# Substitutions in a 64-Residue Minibinder Against ADP-Ribose Pyrophosphatase

The target is ADP-ribose pyrophosphatase from Actinomycetaceae, in a sequence that may be a single domain of the protein.

Target sequence: MTELVDVRDDEHARLVRSSEHYHGHILDVVADDIELASTGASITREYIRHDDAVGILAVRDGAAGEEVLLIRQYRHPVRSLLWEIPAGLLDIEGEDKAVAAARELGEETDYEAESLTPLASFYTSPGCSDELLHVYLARGVSPSLSNFAREDEEAEIETHWFPFEDVAAAVLAGKLHSPSLVVAVLAYATNR

Starting binder sequence: SYRRGGDGRRWRLIMLLSAPDLPGRDRLRARAAAIREADPELMVAVLYSAEREVPFLAVWERVR

This is the structural model for those sequences.
């Protein structure tokens, strides 16, 4: 029977050699030489290696229905200012995903939440990257009592509450392009 | 917000406590309030994680 579930398969190929072609501040570029178990075929696969990530869809009740908290930041690889959900890397020792999500929400927006629930997860670009992004739904959201200075590119981050229905419509109209925002918004729309 | 890149100001997790139930959350909130009052530069969060099925208190300090 075929099951509709993605499975990890550590036996599908044998790693012959892994070469790091670039070691950067935020990513590595690697090439793996692998041998397929089924056929013995030799293949090279190039990809970006970096940490997994968390994203946060913060929801509150507003005058015209539910609202969501978005940030706007410059993304140089696409030369664009994108509206996104708050997000960041799982790169602090001792921090599980929910703890990381709480930190990133506070760090990027000065908000805190009473609860975090898994909403969705996805590989951001599995043809060329190993990143898995975990989206959390945050409820009981309120301004943090702590005040933290942001620096450099984070000083430019704008935050804004939007009616959820406006954001969902903008996603479906092709006006918003951040993958974590698109996934979070459509997952929330489907489950509410 | 950035992938691994952070030579900038980073946080270090210095406390992670959980309580077994919802009444324990009030104790965690009281402790969080005391920590915030004692050191406003710390980041403090108290929240319920559906995955962990318990409330927890996390505290971070800025790495300088």
């Amino acid at each position: 029977m075929t099951e509709l579930v993605d499975v990890r398969d550590d036996e599908h190929a044998r790693l012959v050699r892994s070469s790091e072609h670039y070691h950067g501040h935020i990513l590595d570029v690697v090439a793996d030489d692998i041998e397929l178990a089924s056929t013995g075929a030799s293949i090279t696969r190039e990809y970006i290696r970096h940490d997994d990530a968390v994203g946060i869809l913060a929801v509150r009740d507003g005058a015209a229905g539910e609202e969501v908290l978005l940030i706007r930041q410059y993304r140089h690889p696409v030369r664009s200012l994108l509206w996104e959900i708050p997000a960041g890397l799982l790169d602090i020792e001792g921090e599980d995903k929910a703890v990381a999500a709480a930190r990133e929400l506070g760090e990027e927006t000065d908000y805190e939440a009473e609860s975090l629930t898994p909403l969705a997860s996805f590989y951001t670009s599995p043809g060329c990257s190993d990143e898995l992004l975990h989206v959390y739904l945050a409820r009981g959201v309120s301004p943090s009592l702590s005040n933290f200075a942001r620096e450099d590119e984070e000083a430019e981050i704008e935050t804004h509450w939007f009616p959820f229905e406006d954001v969902a419509a903008a996603v479906l109209a092709g006006k918003l392009h951040s993958p974590s925002l698109v996934v979070a918004v459509l997952a929330y729309a489907t489950n509410r | 917000s950035y992938r691994r890149g952070g030579d900038g100001r980073r946080w270090r997790l210095i406390m992670l406590l959980s309580a077994p139930d919802l009444p324990g959350r009030d104790r965690l909130r009281a402790r969080a309030a005391a920590i915030r009052e004692a050191d406003p530069e710390l980041m403090v969060a108290v929240l319920y994680s559906a995955e962990r099925e318990v409330p927890f208190l996390a505290v971070w300090e800025r790495v300088r």

Every structure and every binding outcome described here was computed, not measured.

1. The first candidate, R3N, replaced an arginine in the binder's N-terminal loop with asparagine. R3N appeared, by prediction, to have no effect on binding to the target. Arg3 had made only slight contact with the target's Ile26, whereas Asn3 packed against Ile26 and hydrogen-bonded to Glu153. Elsewhere, binder Arg36 gained packing on Leu145 while Trp11 lost its contact with Glu107, so gains and losses may have cancelled. The starting design remained the parent sequence.

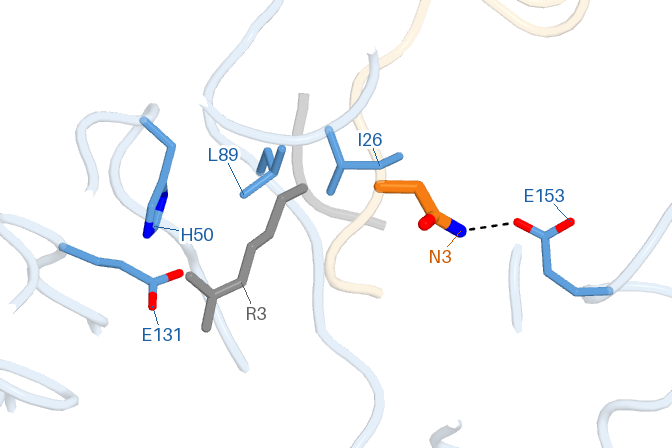
R3N near target residues Ile26, His50, Leu89, Glu131 and Glu153, with the old side chain in gray, the new one in orange and the target in blue. The close-ups each come from a single predicted structure, whose polar contacts are dashed; the text follows the consensus of the predictions, so the two can differ.

2. The next candidate, A45R + F56Y, placed an arginine on the binder's second strand and a tyrosine on its third. For the A45R + F56Y variant, predicted affinity for the target relative to the parent sequence rose. Ala45 had only grazed Ala102, whereas Arg45 packed on Glu112 and formed a salt bridge with it. Tyr56 kept the contact of Phe56 with Val99 but lost the one with Ala98, which binder Leu47 now touched; Met43 lost Glu107. The new charge pairing may have helped, but the two substitutions were not separated. Both were carried forward.

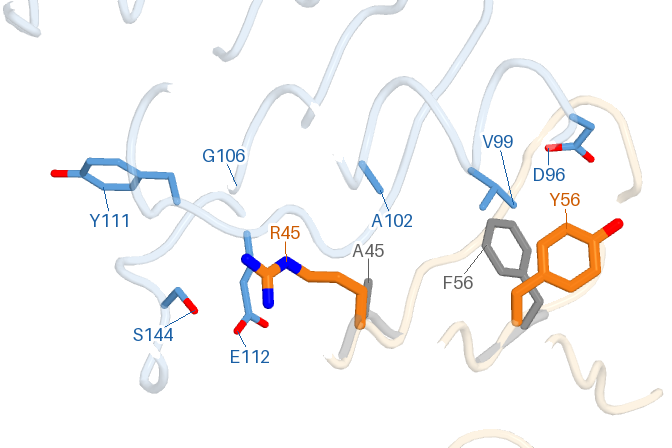
A45R and F56Y with target residues Asp96, Val99, Ala102, Gly106, Tyr111, Glu112 and Ser144.

3. P40Y exchanged a proline for tyrosine in the loop before the second strand. Introduced into this binder, P40Y was predicted to be a severe setback for binding. Pro40 had made only marginal contact with the target's Phe148, and the model of the variant gave no reliable placement from which to read new contacts. So small a lost contact does not explain so large a decline, and the cause remains open. Pro40 was retained.

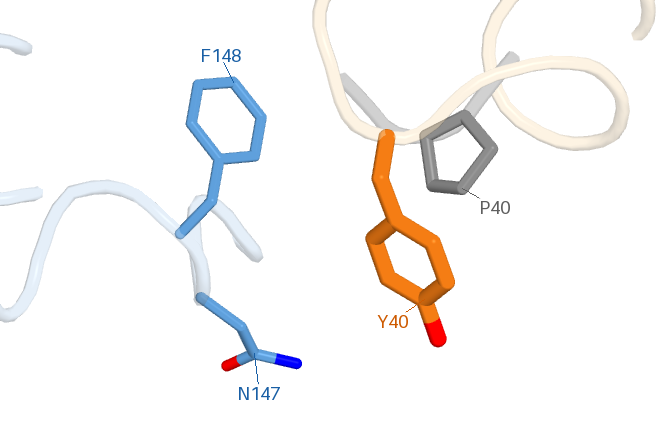
P40Y with target residues Asn147 and Phe148.

4. W60Q replaced a tryptophan on the third strand with glutamine. W60Q appeared, in the computation, to impair binding to the target greatly. Trp60 had hydrogen-bonded to Glu95 and packed on Val99 and Arg103; with Gln60, the complex could not be placed with confidence. Glutamine is polar but lacks tryptophan's large aromatic surface, which may be what this site requires. Trp60 stayed in the parent sequence.

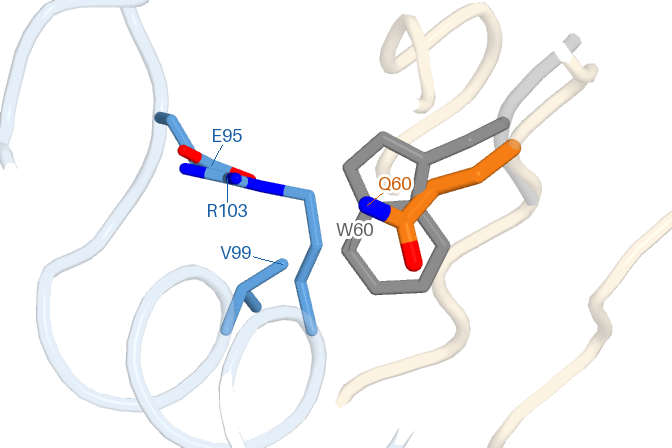
W60Q with target residues Glu95, Val99 and Arg103.

5. L16I + L42F altered two hydrophobic residues, one on the first strand and one in the loop before the second. For the L16I + L42F variant, predicted affinity for the target relative to the parent sequence fell. Both positions made slight contacts before and after, although residue 16 no longer reached Gly94. The clearer losses lay elsewhere: Leu47 left Ala98, and Ala50 lost its backbone pairing with Leu116 and its packing on Thr117. Leu13 gained Val99. The reshaped side chains may have disturbed their surroundings, but neither can be blamed alone. Neither was kept.

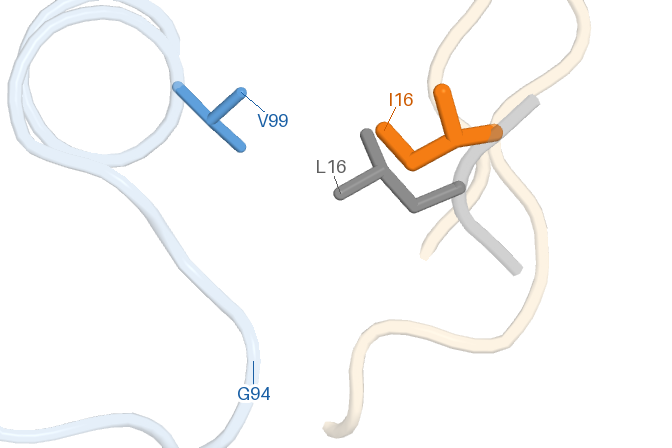
L16I with target residues Gly94 and Val99.

6. E41L replaced a glutamate with leucine in the loop before the second strand. Introduced into this binder, E41L was predicted to be an improvement for binding. The recorded contacts scarcely changed, since both Glu41 and Leu41 lightly touched the target's Phe148. A hydrophobic side chain may simply suit that aromatic neighbor better than a charged one. Leu41 joined the parent sequence.

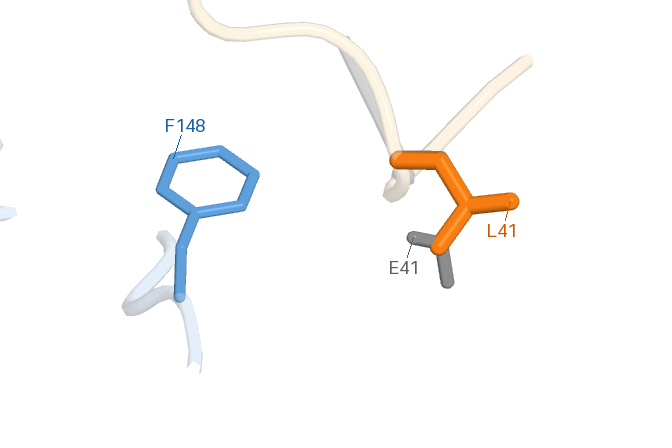
E41L with target residue Phe148.

7. R45E reversed the charge at position 45 on the second strand. R45E appeared, by prediction, to impair binding to the target greatly. In the parent sequence, Arg45 packed on Glu112, formed a salt bridge with it and hydrogen-bonded to Ser144. The variant yielded no dependable pose. Glutamate would bring a second negative charge towards Glu112, and repulsion between them is a likely reason for the decline. Arg45 was kept.

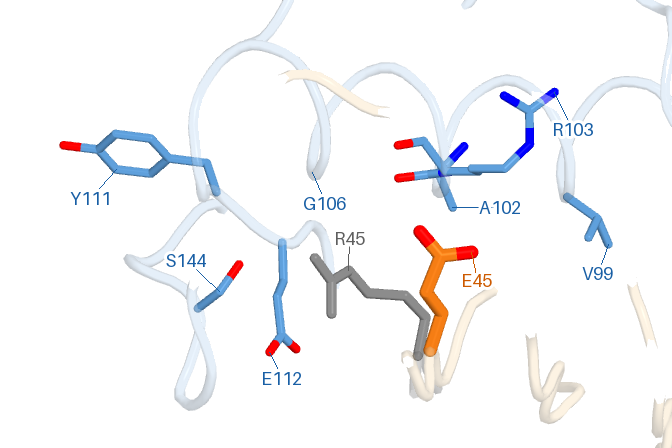
R45E, with the variant laid onto the earlier design's pose, near target residues Val99, Ala102, Arg103, Gly106, Tyr111, Glu112 and Ser144.

8. R62I replaced an arginine near the end of the third strand with isoleucine. For the R62I variant, predicted affinity for the target relative to the parent sequence fell. Arg62 had lightly touched Phe148, Ala149 and Glu151, while Ile62 held no lasting contact with the target. Loss of a positive charge near Glu151 may have contributed, though the original contacts were modest. Arg62 remained.

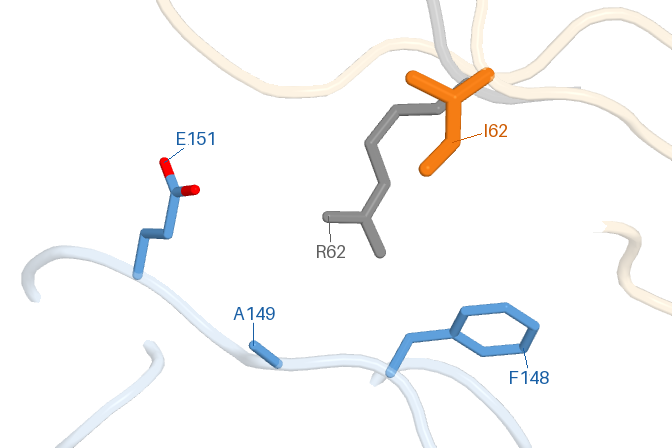
R62I with target residues Phe148, Ala149 and Glu151.

9. R29V + W60F combined a valine on the first helix with a phenylalanine at position 60. Introduced into this binder, R29V + W60F was predicted to be a severe setback for binding. Arg29 had only brushed Glu114, whereas Trp60 hydrogen-bonded to Glu95 and packed on Val99 and Arg103. The variant's placement was too uncertain to show what replaced these contacts. Phenylalanine is aromatic but smaller than tryptophan and cannot form a side-chain hydrogen bond, a plausible weakness here; still, the pair does not isolate its effect. Both original residues stayed.

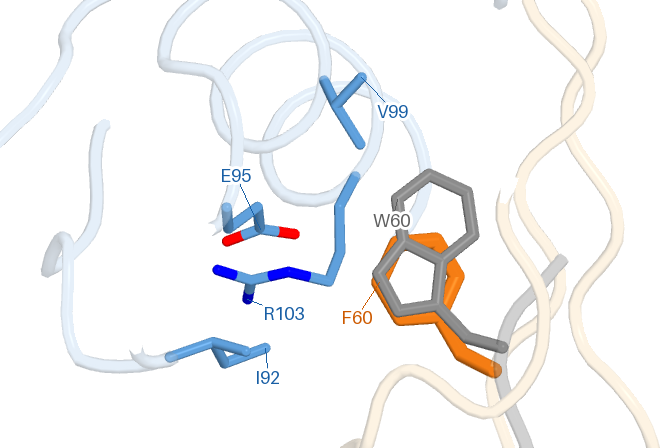
W60F with target residues Ile92, Glu95, Val99 and Arg103.

10. R36L replaced an arginine on the first helix with leucine. R36L appeared, in the computation, to impair binding to the target. Arg36 had formed a salt bridge with Glu112 and packed on Leu145; Leu36 packed on Ser146 instead. An uncharged side chain cannot pair with Glu112, which probably accounts for at least part of the loss. The parent sequence kept Arg36.

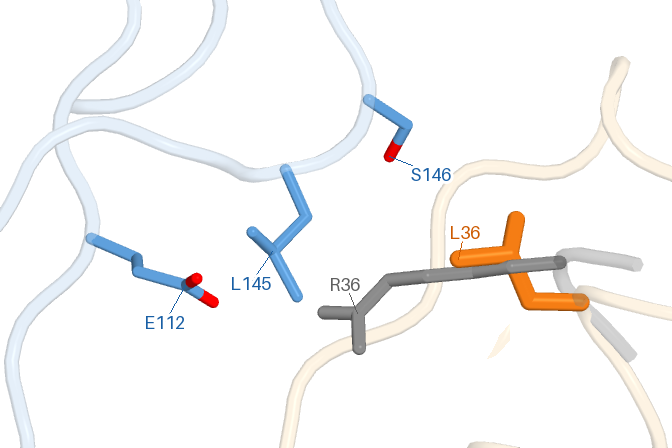
R36L with target residues Glu112, Leu145 and Ser146.

11. Y2L replaced a tyrosine in the N-terminal loop with leucine. For the Y2L variant, predicted affinity for the target relative to the parent sequence fell. Tyr2 had packed on His50, Leu89 and Glu131, and its backbone had hydrogen-bonded to Arg75. Leu2 made only faint contact with Ile26 and Arg75, while binder Glu51 gained packing on Tyr136. The smaller, non-aromatic side chain may have covered too little of the target's surface. Tyr2 was retained.

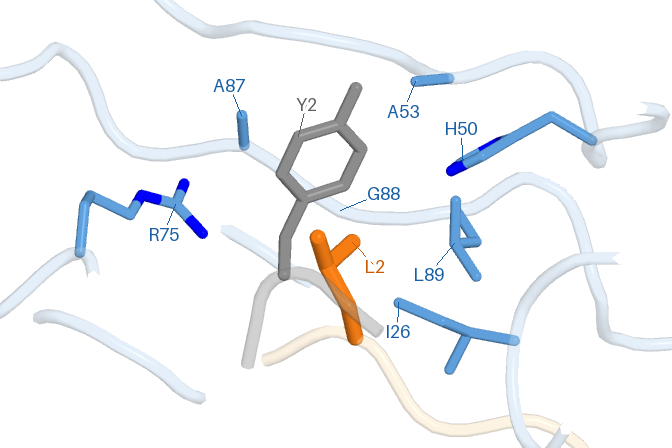
Y2L with target residues Ile26, His50, Ala53, Arg75, Ala87, Gly88 and Leu89.

12. L47F enlarged a hydrophobic residue in the middle of the second strand. Introduced into this binder, L47F was predicted to be an improvement for binding. Leu47 had packed on Ala98, Ala102 and Leu116; Phe47 kept all three and added Val99. Ser1 also gained backbone hydrogen bonds with Ala87 and Glu108, and Met43 regained Glu107. The larger aromatic side chain probably suited this largely nonpolar patch. Phe47 was carried forward.

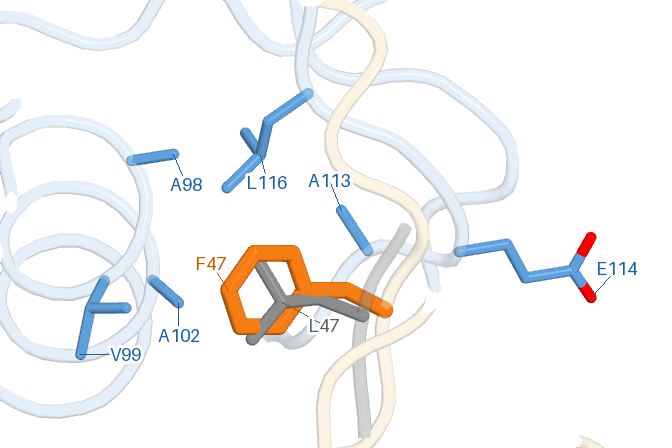
L47F with target residues Ala98, Val99, Ala102, Ala113, Glu114 and Leu116.

13. R36Y + Y48N changed the first helix and the second strand together. R36Y + Y48N appeared, by prediction, to impair binding to the target. Tyr36 packed on Leu145 and Ser146 and hydrogen-bonded to the backbone of Leu145, but the salt bridge of Arg36 with Glu112 was gone. Asn48 preserved the backbone pairing with Glu114 and Leu116 but not the packing of Tyr48 on Ser115. Arg25 gained a salt bridge with Glu114 and Ser49 a hydrogen bond to the backbone of Leu116, while Ser1 lost its backbone hydrogen bonds with Ala87 and Glu108, and Ala50 its packing on Thr117. The missing charge pairing may have mattered, but the substitutions cannot be judged separately. Neither was kept.

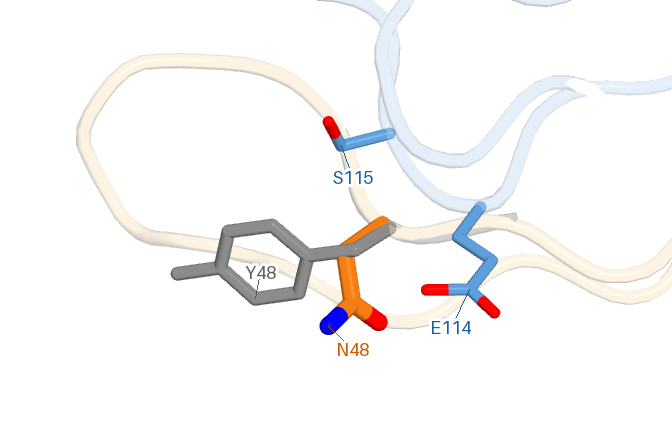
Y48N with target residues Glu114 and Ser115.

14. R4V + E51D changed the N-terminal loop and the loop after the second strand. For the R4V + E51D variant, predicted affinity for the target relative to the parent sequence stayed level. This was striking, because Arg4 had packed on His25, Ile26 and Leu27, hydrogen-bonded to the backbone of Gly24 and His25, and formed a salt bridge with Asp28, whereas Val4 had no stable contact. Asp51 kept the hydrogen bond of Glu51 to Tyr136 and its packing on Pro118, added packing on Tyr136, but lost the salt bridge with Lys97. Arg36 also lost Leu145. A new salt bridge between Arg10 and Glu154 may have offset some of this. The parent sequence was unchanged.

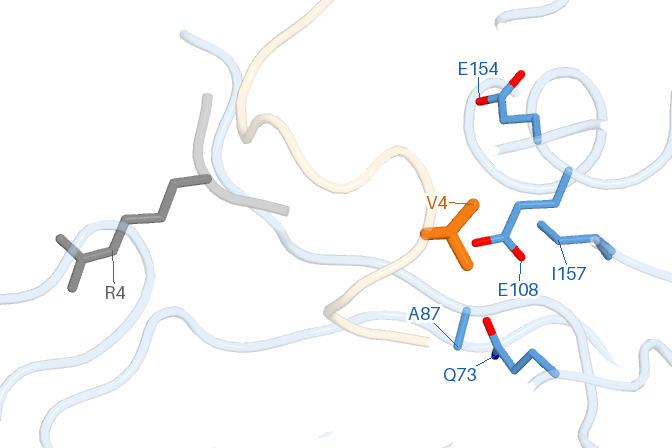
R4V, with the old binder laid onto the new pose, near target residues Gln73, Ala87, Glu108, Glu154 and Ile157.

15. P55Y replaced a proline at the start of the third strand with tyrosine. Introduced into this binder, P55Y was predicted to be an improvement for binding. Neither Pro55 nor Tyr55 made a stable contact with the target, though the neighboring Tyr56 gained packing on Asp96. That benefit may be indirect, and the contacts explain it only in part. Tyr55 entered the parent sequence.

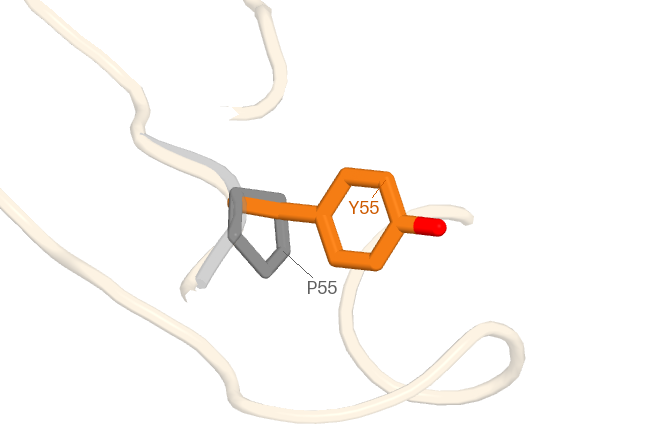
P55Y, with no target residue close enough to be drawn.

16. S1A + L42T altered the first residue and the loop before the second strand. S1A + L42T appeared, in the computation, to have no effect on binding to the target. Ser1 had made a backbone hydrogen bond to Glu108 and another hydrogen bond to Glu154; Ala1 only grazed Arg75. Thr42 still lightly touched Phe148 but no longer reached Ser146. The contacts do not show what compensated for these losses. Neither substitution was adopted.

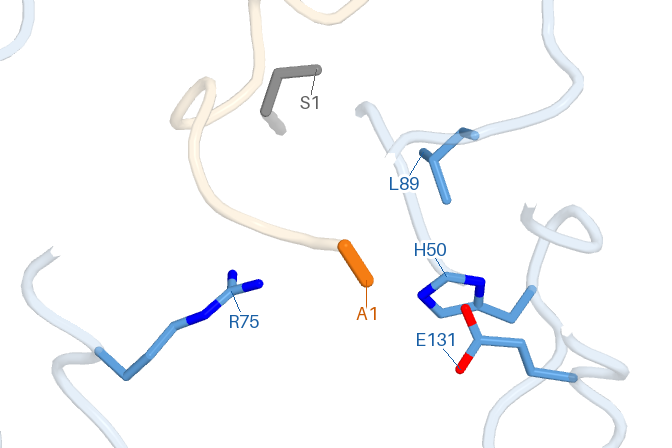
S1A, with the old binder laid onto the new pose, near target residues His50, Arg75, Leu89 and Glu131.

The overall best was therefore the starting design with A45R, F56Y, E41L, L47F and P55Y, predicted to bind far better than the original.

Final binder sequence: SYRRGGDGRRWRLIMLLSAPDLPGRDRLRARAAAIREADPLLMVRVFYSAEREVYYLAVWERVR

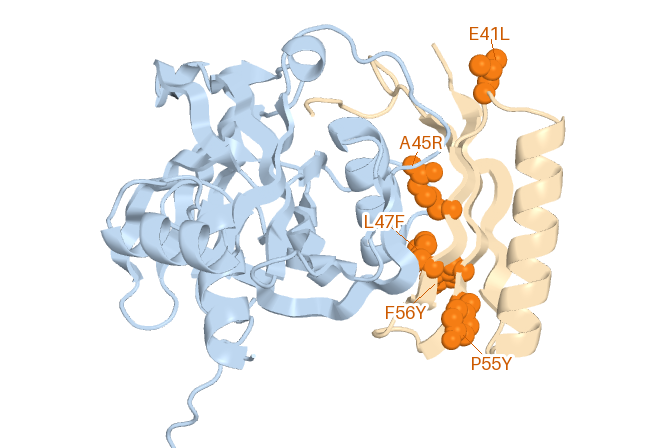
The whole final complex, with the target in pale blue, the binder in pale orange and the side chains that differ from the start as orange spheres.

What this target wants from a binder, as far as the predictions go, is a hydrophobic center bordered by positive charge. At the center, they favor phenylalanine at position 47, against Ala98, Val99, Ala102 and Leu116, and tryptophan at position 60, beside Glu95, Val99 and Arg103. Both replacements of Trp60 fared far worse, although the phenylalanine version also carried R29V. Trp11 and Met43 packed on Arg103, Glu107 and Phe148 in the final model, but neither was tested.

Around Glu112, the predictions favor arginine at positions 36 and 45. Glutamate at position 45 was strongly disfavored, and leucine at position 36 was worse; tyrosine there also failed, but only alongside Y48N. The gain from introducing Arg45 itself came together with F56Y. Tyr56 hydrogen-bonded to Asp96 in the final model, yet its separate value is unknown.

Near Phe148, leucine was preferred to glutamate at position 41, and arginine to isoleucine at position 62. Tyrosine was preferred to leucine at position 2, and to proline at position 55, where direct contact offers no explanation. Proline at position 40 is best left alone, at least in preference to tyrosine.

Other positions looked more tolerant: R3N was neutral, as were the pairs R4V + E51D and S1A + L42T, though a pair can conceal opposing effects. The predictions thus advise against acidic side chains facing Glu112, small or polar replacements for Trp60, and the assumption that every visible contact is indispensable.